# Designing a minibinder for a Rothia single-stranded DNA-binding protein

The target, single-stranded DNA-binding protein from Rothia (possibly one domain of it): MGNLADDPVLRYGPDGKAWVSGRIIENKKDRYDPITKTWVKNENKLVLSYKLSGALAEHFAQSAKKGQRWVITGDLVTREFEKDGVRRSMTEIIGTDAAASVMFGTTSFTRASSGHH

The starting minibinder, 69 residues long: SDAERRALEEALEFAKDEEDLERAYLNFRDFYPDSPLTERFLEALSKSGGDFDLARQLLREALETFAAQ

Modelled complex:
């Protein structure tokens, strides 16, 4: 769960299937410094890549905006490649569902077939 | 093909840092594993050495060469 780093951008693969990918960010809690008796900002963040496909991607792109808090459920995978002799990896969630958090706001529901076939 | 060209154009338009480009490469490789443009994409990331602006410049050059064919 976290805040969207950017507005989702809907894209299409070579088979015409919709998809969207991006980053979701969870800020870490600040730490108390007992020596200075002050709160120290935790500048570390949990940043996770996500990918959604099909109708879910289409509905997500219509619903979600940068900075909004969302829950994405799915499978975690790690993808690898070699760049300039160095192994690089990226962990992402292959999402099977997404839900807007109402921790800080409200939401409304519109049925997917309300617009067009 | 036009699909390969558009996919690379989208990567250039929407990537905001090197990690975005790496993600775009992985997705591009999934869709077009045998494309010469996939090899060019990886070369651009390798030659840039993490310099986002240089990586984008090299990708634009690859796209222009590809589009001229």
């Amino acid at each position: 769960m976290g805040n969207l780093a950017d507005d989702p951008v809907l894209r299409y693969g070579p088979d015409g299937k919709a998809w969207v990918s991006g980053r979701i960010i969870e800020n870490k809690k600040d730490r108390y410094d007992p020596i200075t008796k002050t709160w120290v900002k935790n500048e570390n963040k949990l940043v996770l890549s996500y990918k959604l496909s099909g109708a879910l991607a289409e509905h997500f792109a219509q619903s979600a905006k940068k900075g909004q808090r969302w829950v994405i459920t799915g499978d975690l995978v790690t993808r690898e490649f070699e760049k300039d002799g160095v192994r690089r990896s990226m962990t992402e969630i292959i999402g099977t569902d997404a839900a807007a958090s109402v921790m800080f706001g409200t939401t409304s529901f519109t049925r997917a077939s309300s617009g067009h076939h | 093909s036009d699909a390969e060209r558009r996919a690379l154009e989208e990567a250039l338009e929407f990537a905001k840092d090197e990690e975005d480009l790496e993600r775009a490469y992985l997705n591009f490789r999934d869709f077009y594993p045998d494309s010469p443009l996939t090899e060019r994409f990886l070369e651009a990331l390798s030659k840039s050495g993490g310099d986002f602006d240089l990586a984008r410049q090299l990708l634009r050059e690859a796209l222009e060469t590809f589009a001229a064919q």

The site spans several target strands and their loops. It mixes basic residues (R23, K51, R79, K83, R88) with nonpolar ones (P14, W19, F81, M90), and the binder meets it mainly through helix 2. All structures and outcomes here are computational predictions, and none comes from an assay. Each step mutates the parent sequence, meaning the best design so far, and is carried forward only if it improves on it.

1. Think of E19I/Y32M/L45W as a downgrade to predicted binding. In the parent, binder E19 forms a salt bridge with target R23, and binder Y32 rests on target P14. Isoleucine cannot keep that bridge, a plausible cost, but the variant has no reliable pose to inspect.

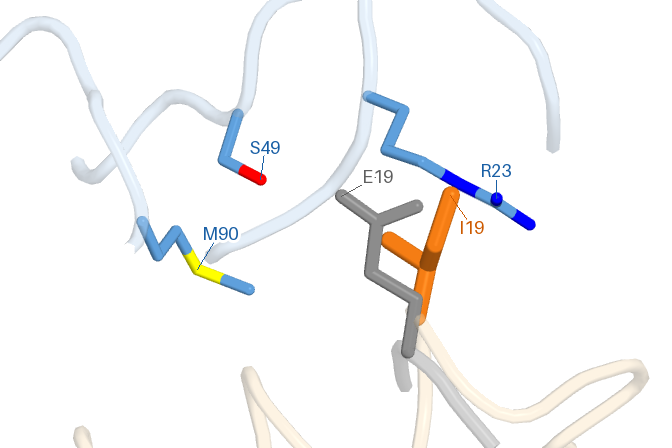
E19I near target R23, S49 and M90, with the old side chain gray, the new one orange and target residues blue. Here and below, any dashes link polar atoms that lie close in one sampled model; the text follows the consensus of the predictions, so the two can differ.

2. F14Y/R29M/F31I/Y32H: modelled binding deteriorates sharply versus the parent sequence. The ring of binder F31 normally covers target G13, P14 and W19, while binder R29 hydrogen-bonds to the backbone of target E80. The new placement is uncertain, but losing both the ring and the donor may loosen this end of helix 2.

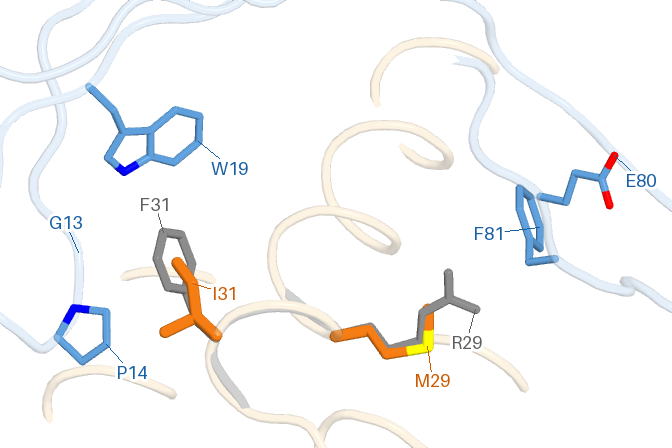
F31I and R29M overlaid on the parent's pose, with target P14, W19 and E80.

3. After D17Y/E22T/L42R, the binder is expected to hold the target far more loosely. No dependable complex emerges. The mutations remove acids that pair with target R23, K83 and R88, and put a charge where leucine meets target F81, probably a poor match for this basic surface.

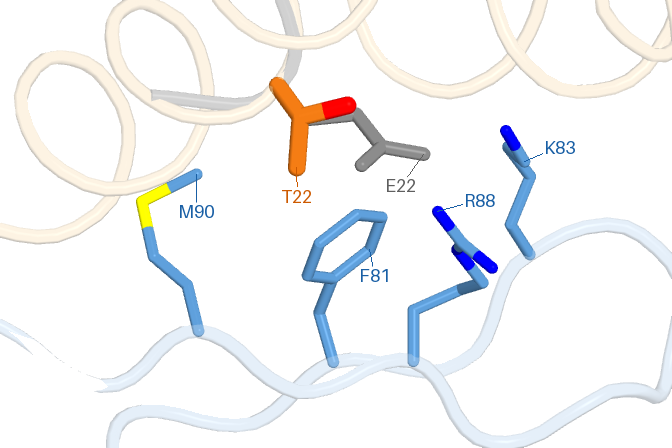
E22T overlaid on the parent's pose, with target F81, K83 and R88.

4. Following D20Q/R23M/F28H/D34G, the complex shows greatly improved predicted binding, and this becomes the parent sequence. Binder R23 had been close to the target's own R23. Methionine removes that likely repulsion and packs against target M90 and E92. Binder Q20 trades a salt bridge to target R23 for a hydrogen bond and packing, while binder H28 and G34 make no lasting contact. Charge relief is a reasonable explanation, though no mutation is tested alone.

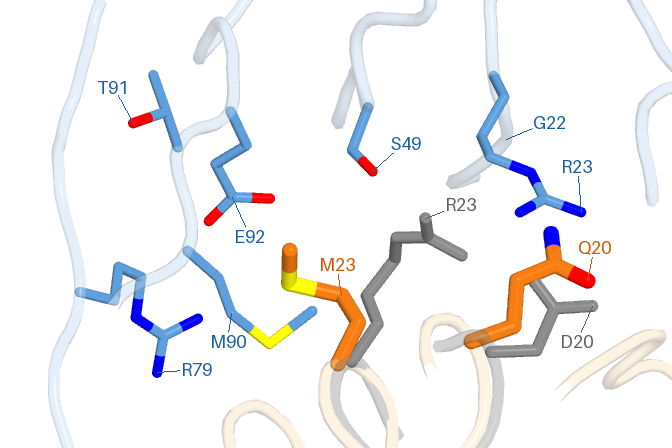
R23M and D20Q beside target R23, M90 and E92.

5. M23W/S46D/K47E/F66Y amounts to a downgrade in computed binding. Binder W23 touches more of the target, including S49, R79 and T91, yet binder N27 loses its hydrogen bond to target R79. Binder D46 also lands near the like-charged target D84, and the other two mutations make no steady contact. Crowding or repulsion may outweigh the added packing.

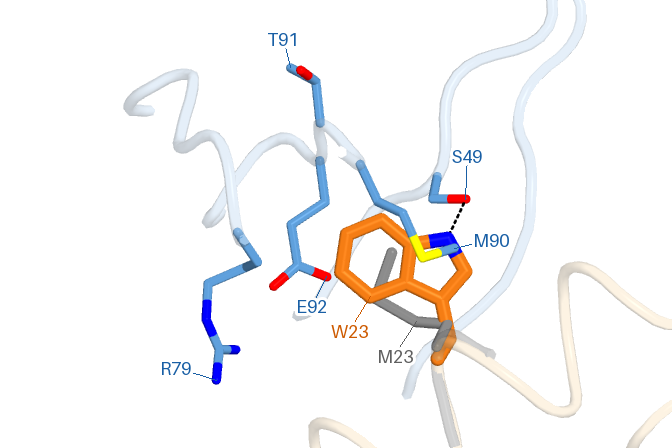
M23W among target S49, R79, M90, T91 and E92.

6. E10D/D17E/L26D/R29D: predicted binding falls far below the parent's. Binder L26 normally nestles among target R79, F81 and M90. Burying an aspartate in that largely greasy spot would probably be costly, although the variant cannot be placed with confidence.

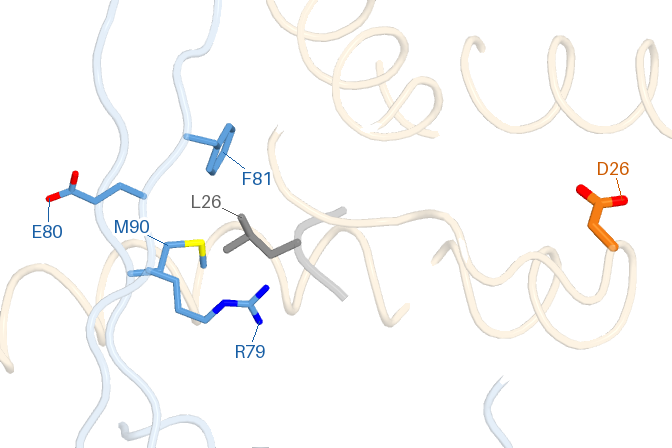
L26D overlaid on the parent's pose, with target R79, F81 and M90.

7. After A3M/F14I/N27D, the binder is predicted to grip much more tightly, and all three mutations carry forward. Binder D27 stays against target W19 and turns hydrogen bonds with target K51 and R79 into salt bridges, which may more than pay for having target E92 nearby. Binder M3 gains a contact with target P14, and binder I14 keeps the packing on target V9 and R11, so the credit may be shared.

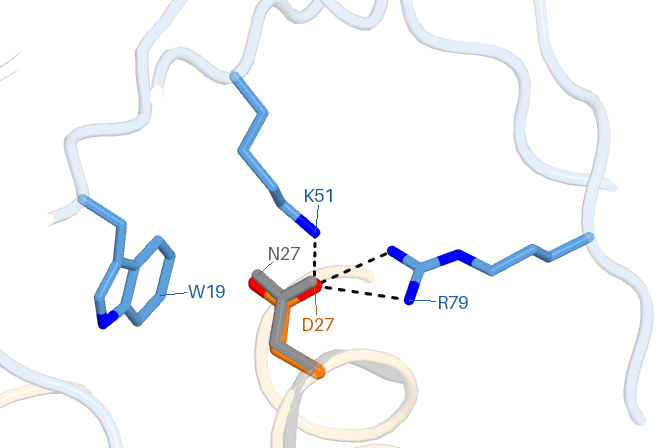
N27D beside target W19, K51 and R79.

8. Following Y25F/D30K/F31M/Y32S, the complex shows severely impaired binding in the prediction, with no trustworthy pose. Binder D30 normally pairs with target R79, so lysine would swap attraction for repulsion. The binder also gives up both aromatic rings that lie on target P14.

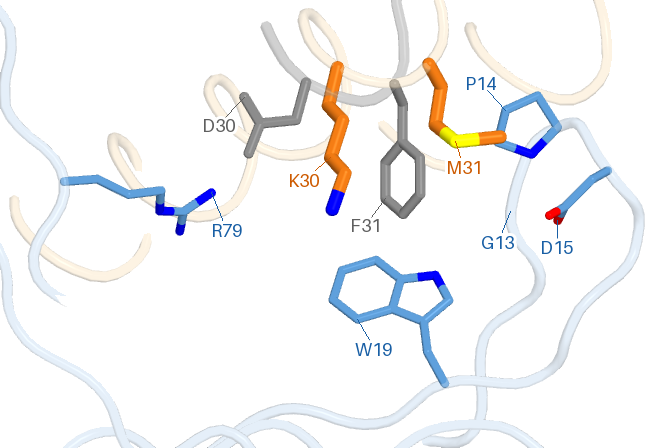
F31M and D30K overlaid on the parent's pose, with target P14, W19 and R79.

9. Think of E10N/L26F/F31P as a large downgrade to expected binding. The geometry is unresolved, but the binder loses the acid that pairs with target R11. Phenylalanine may be too bulky beside target F81 and M90, and proline both removes a contacting ring and could distort helix 2.

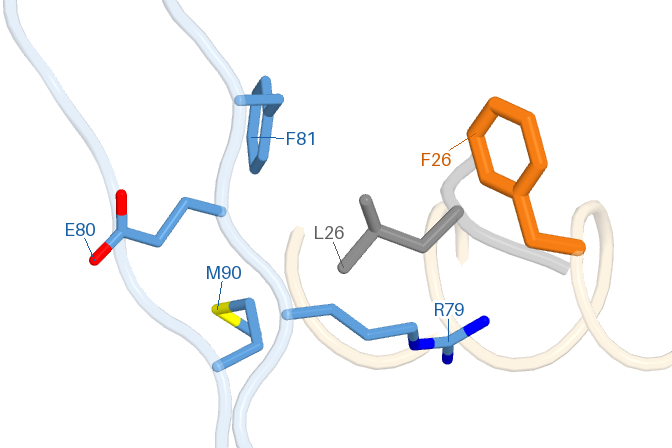
L26F overlaid on the parent's pose, with target R79, F81 and M90.

10. E10N/E19F/D30E/L42I: computed binding deteriorates steeply. Binder N10 lets go of target R11. Binder F19 leans on target R23 without the old salt bridge, and binder Q20 loses its hydrogen bond to that arginine. Since binder E30 and I42 still reach target R79 and F81 respectively, the lost polar contacts are the likelier cause.

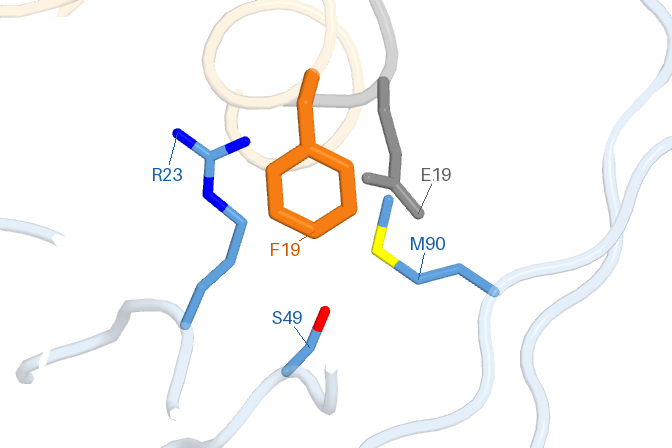
E19F beside target R23, S49 and M90.

11. After E10H/D17A/E22Q, the modelled hold on the target is far weaker, and no convincing arrangement appears. All three mutations remove acids, the partners of target R11, R23, K83 and R88. Glutamine keeps roughly the shape of glutamate but cannot form its salt bridges, so missing charge is a likely problem.

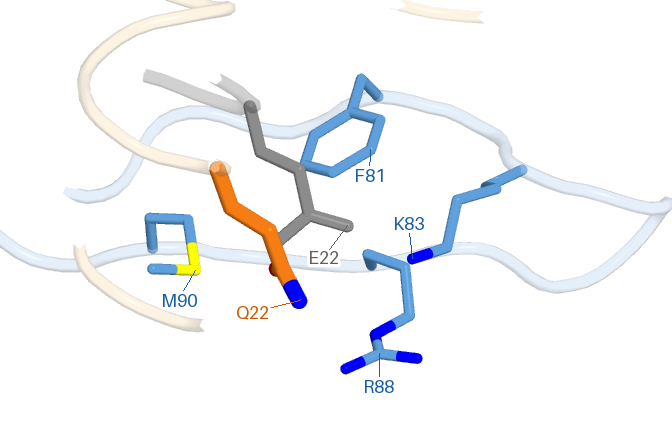
E22Q with target F81, K83, R88 and M90.

12. Following A7S/E18P/E19R/F31A, predicted binding is badly impaired. The new contacts are unknown. Judging from the parent, binder R19 would face the like-charged target R23, proline would end the salt bridge to target K83, and alanine would leave target P14 and W19 less covered.

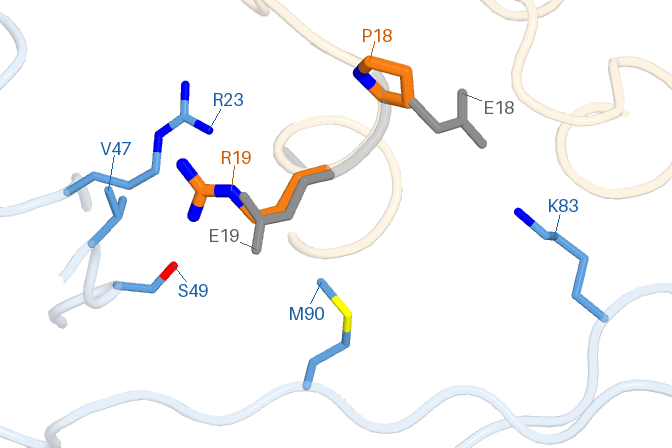
E19R and E18P overlaid on the parent's pose, with target R23, K83 and M90.

13. E18K/L26P/R29K/Y32Q comes out as a major downgrade to modelled binding, without a settled pose. Proline in the middle of helix 2 could disrupt the main binding element, and binder K18 would bring positive charge toward target K83.

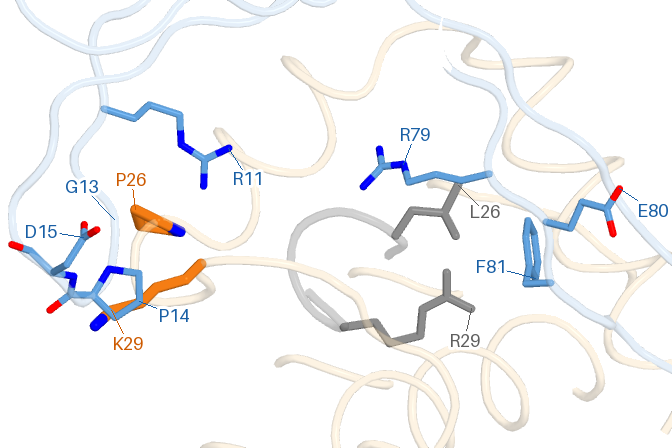
L26P and R29K overlaid on the parent's pose, with target R79, E80 and F81.

14. M3S/D17S/L42N: expected binding drops far below the parent's. The serines lose touch with target P14 and R23, and binder E19 and Q20 also lose their polar links to that arginine. Binder N42 leaves target F81 for a hydrogen bond to the backbone of target E82. New contacts elsewhere, including a salt bridge from binder K16 to target D6, apparently do not compensate.

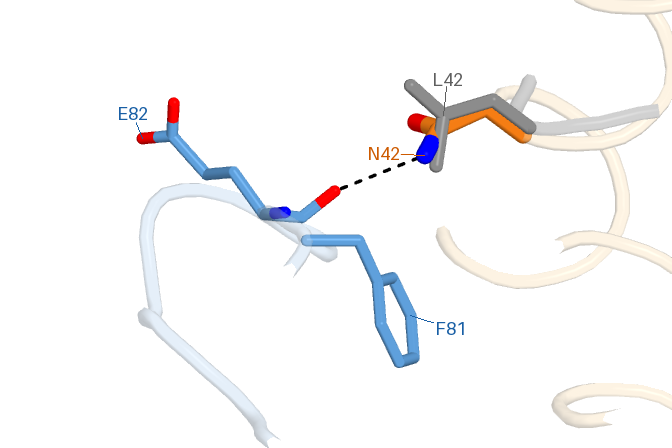
L42N beside target F81 and E82.

15. After A11N/E19V/F31Y/L42E, the binder is computed to hold on much more loosely. Binder N11 gains a hydrogen bond to target R11, but binder V19 only grazes target R23 and M90. Binder Y31 loses target W19, and binder E42 comes off target F81. Thinner packing and a missing salt bridge probably dominate.

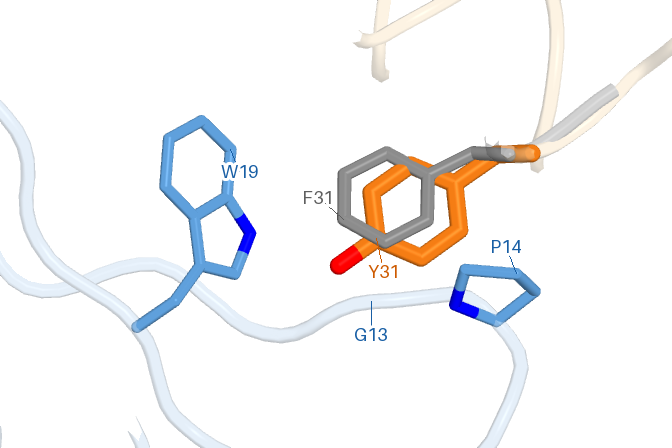
F31Y beside target G13, P14 and W19.

16. Following R5L/E18Y/R56V/T65E, the complex shows improved predicted binding, giving a new parent sequence. Binder Y18 hydrogen-bonds to target K83 in place of a salt bridge, and the other three positions have no stable target contact. The contacts do not explain the gain, though a more negative binder overall might suit this basic site.

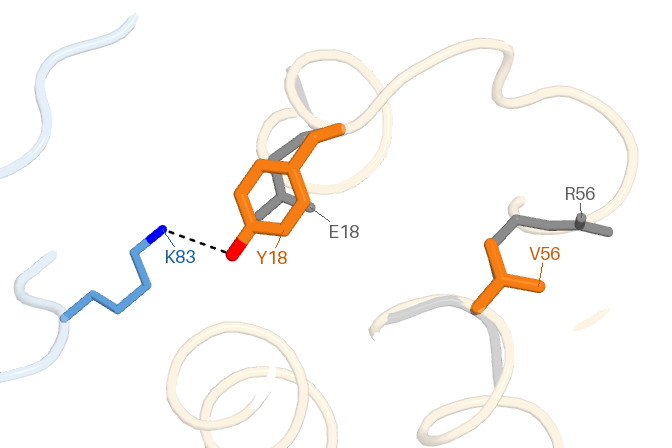
E18Y and R56V, shown with target K83.

17. Think of E10D/Y18W/Q20Y/F31Y as a steep downgrade to predicted binding. The shorter binder D10 loses the salt bridge to target R11, and binder W18 and E22 lose their polar links to target K83. Binder Y20 hydrogen-bonds to target D6 instead of target R23, while binder Y31 slips off target P14. These losses may add up.

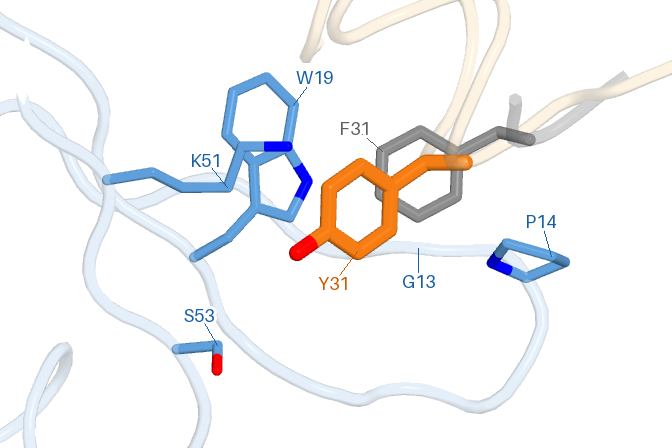
F31Y with target G13, P14, W19 and K51.

18. M3L/M23E/F31N: modelled binding deteriorates greatly, leaving no reliable pose. Binder E23 would put an acid next to target E92, and the small, polar binder N31 seems a poor substitute for a ring against target P14 and W19.

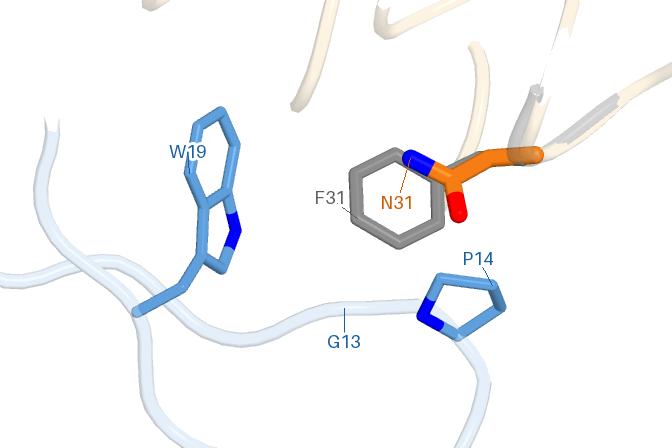
F31N overlaid on the parent's pose, with target G13, P14 and W19.

The best design combines the mutations of steps 4, 7 and 16. Its interface is modelled with confidence, and it is predicted to bind far better than the starting design.

Its sequence: SDMELRALEEALEIAKDYEQLEMAYLDHRDFYPGSPLTERFLEALSKSGGDFDLAVQLLREALEEFAAQ

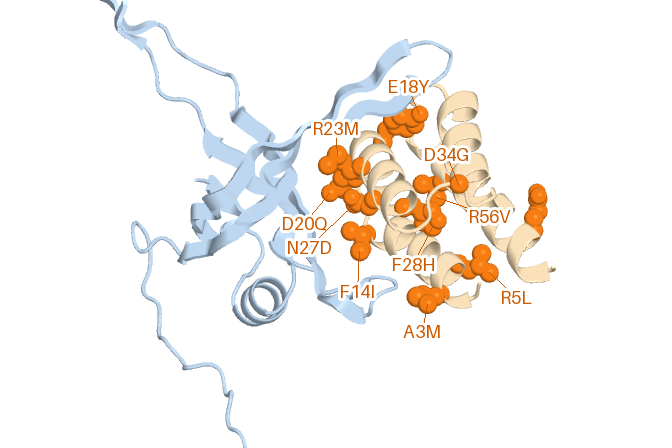
The final complex, with the target pale blue, the binder pale orange and side chains that differ from the start as orange spheres.

So what does this target want? Mutations always come in groups here, so preferences at single positions are inferences. The predictions favor a nonpolar core on the binder: M23 against target M90, then Y25, L26 and L42 around target F81, and F31 across target G13, P14 and W19. Every variant that replaces binder L26, F31 or L42 fares far worse, even when the substitute is chemically similar.

Around that core, the predictions favor acids facing the target's bases: binder E10 at target R11, binder D17 at target R23, binder E22 at target K83 and R88, binder D27 at target K51 and R79, and binder D30 at target R79. Binder E19 is also best retained, although it ends up only packing against target M90. Neutral hydrogen-bonding side chains can serve at binder positions 18 and 20, as tyrosine and glutamine do.

The predictions disfavor positive charges facing target R23, R79 or K83, acids in the nonpolar core, and prolines in helix 2. They also give no reason to add bulk just to touch more of the target: the preferred design has a flexible, uncharged methionine at binder position 23, with well-matched charges around it.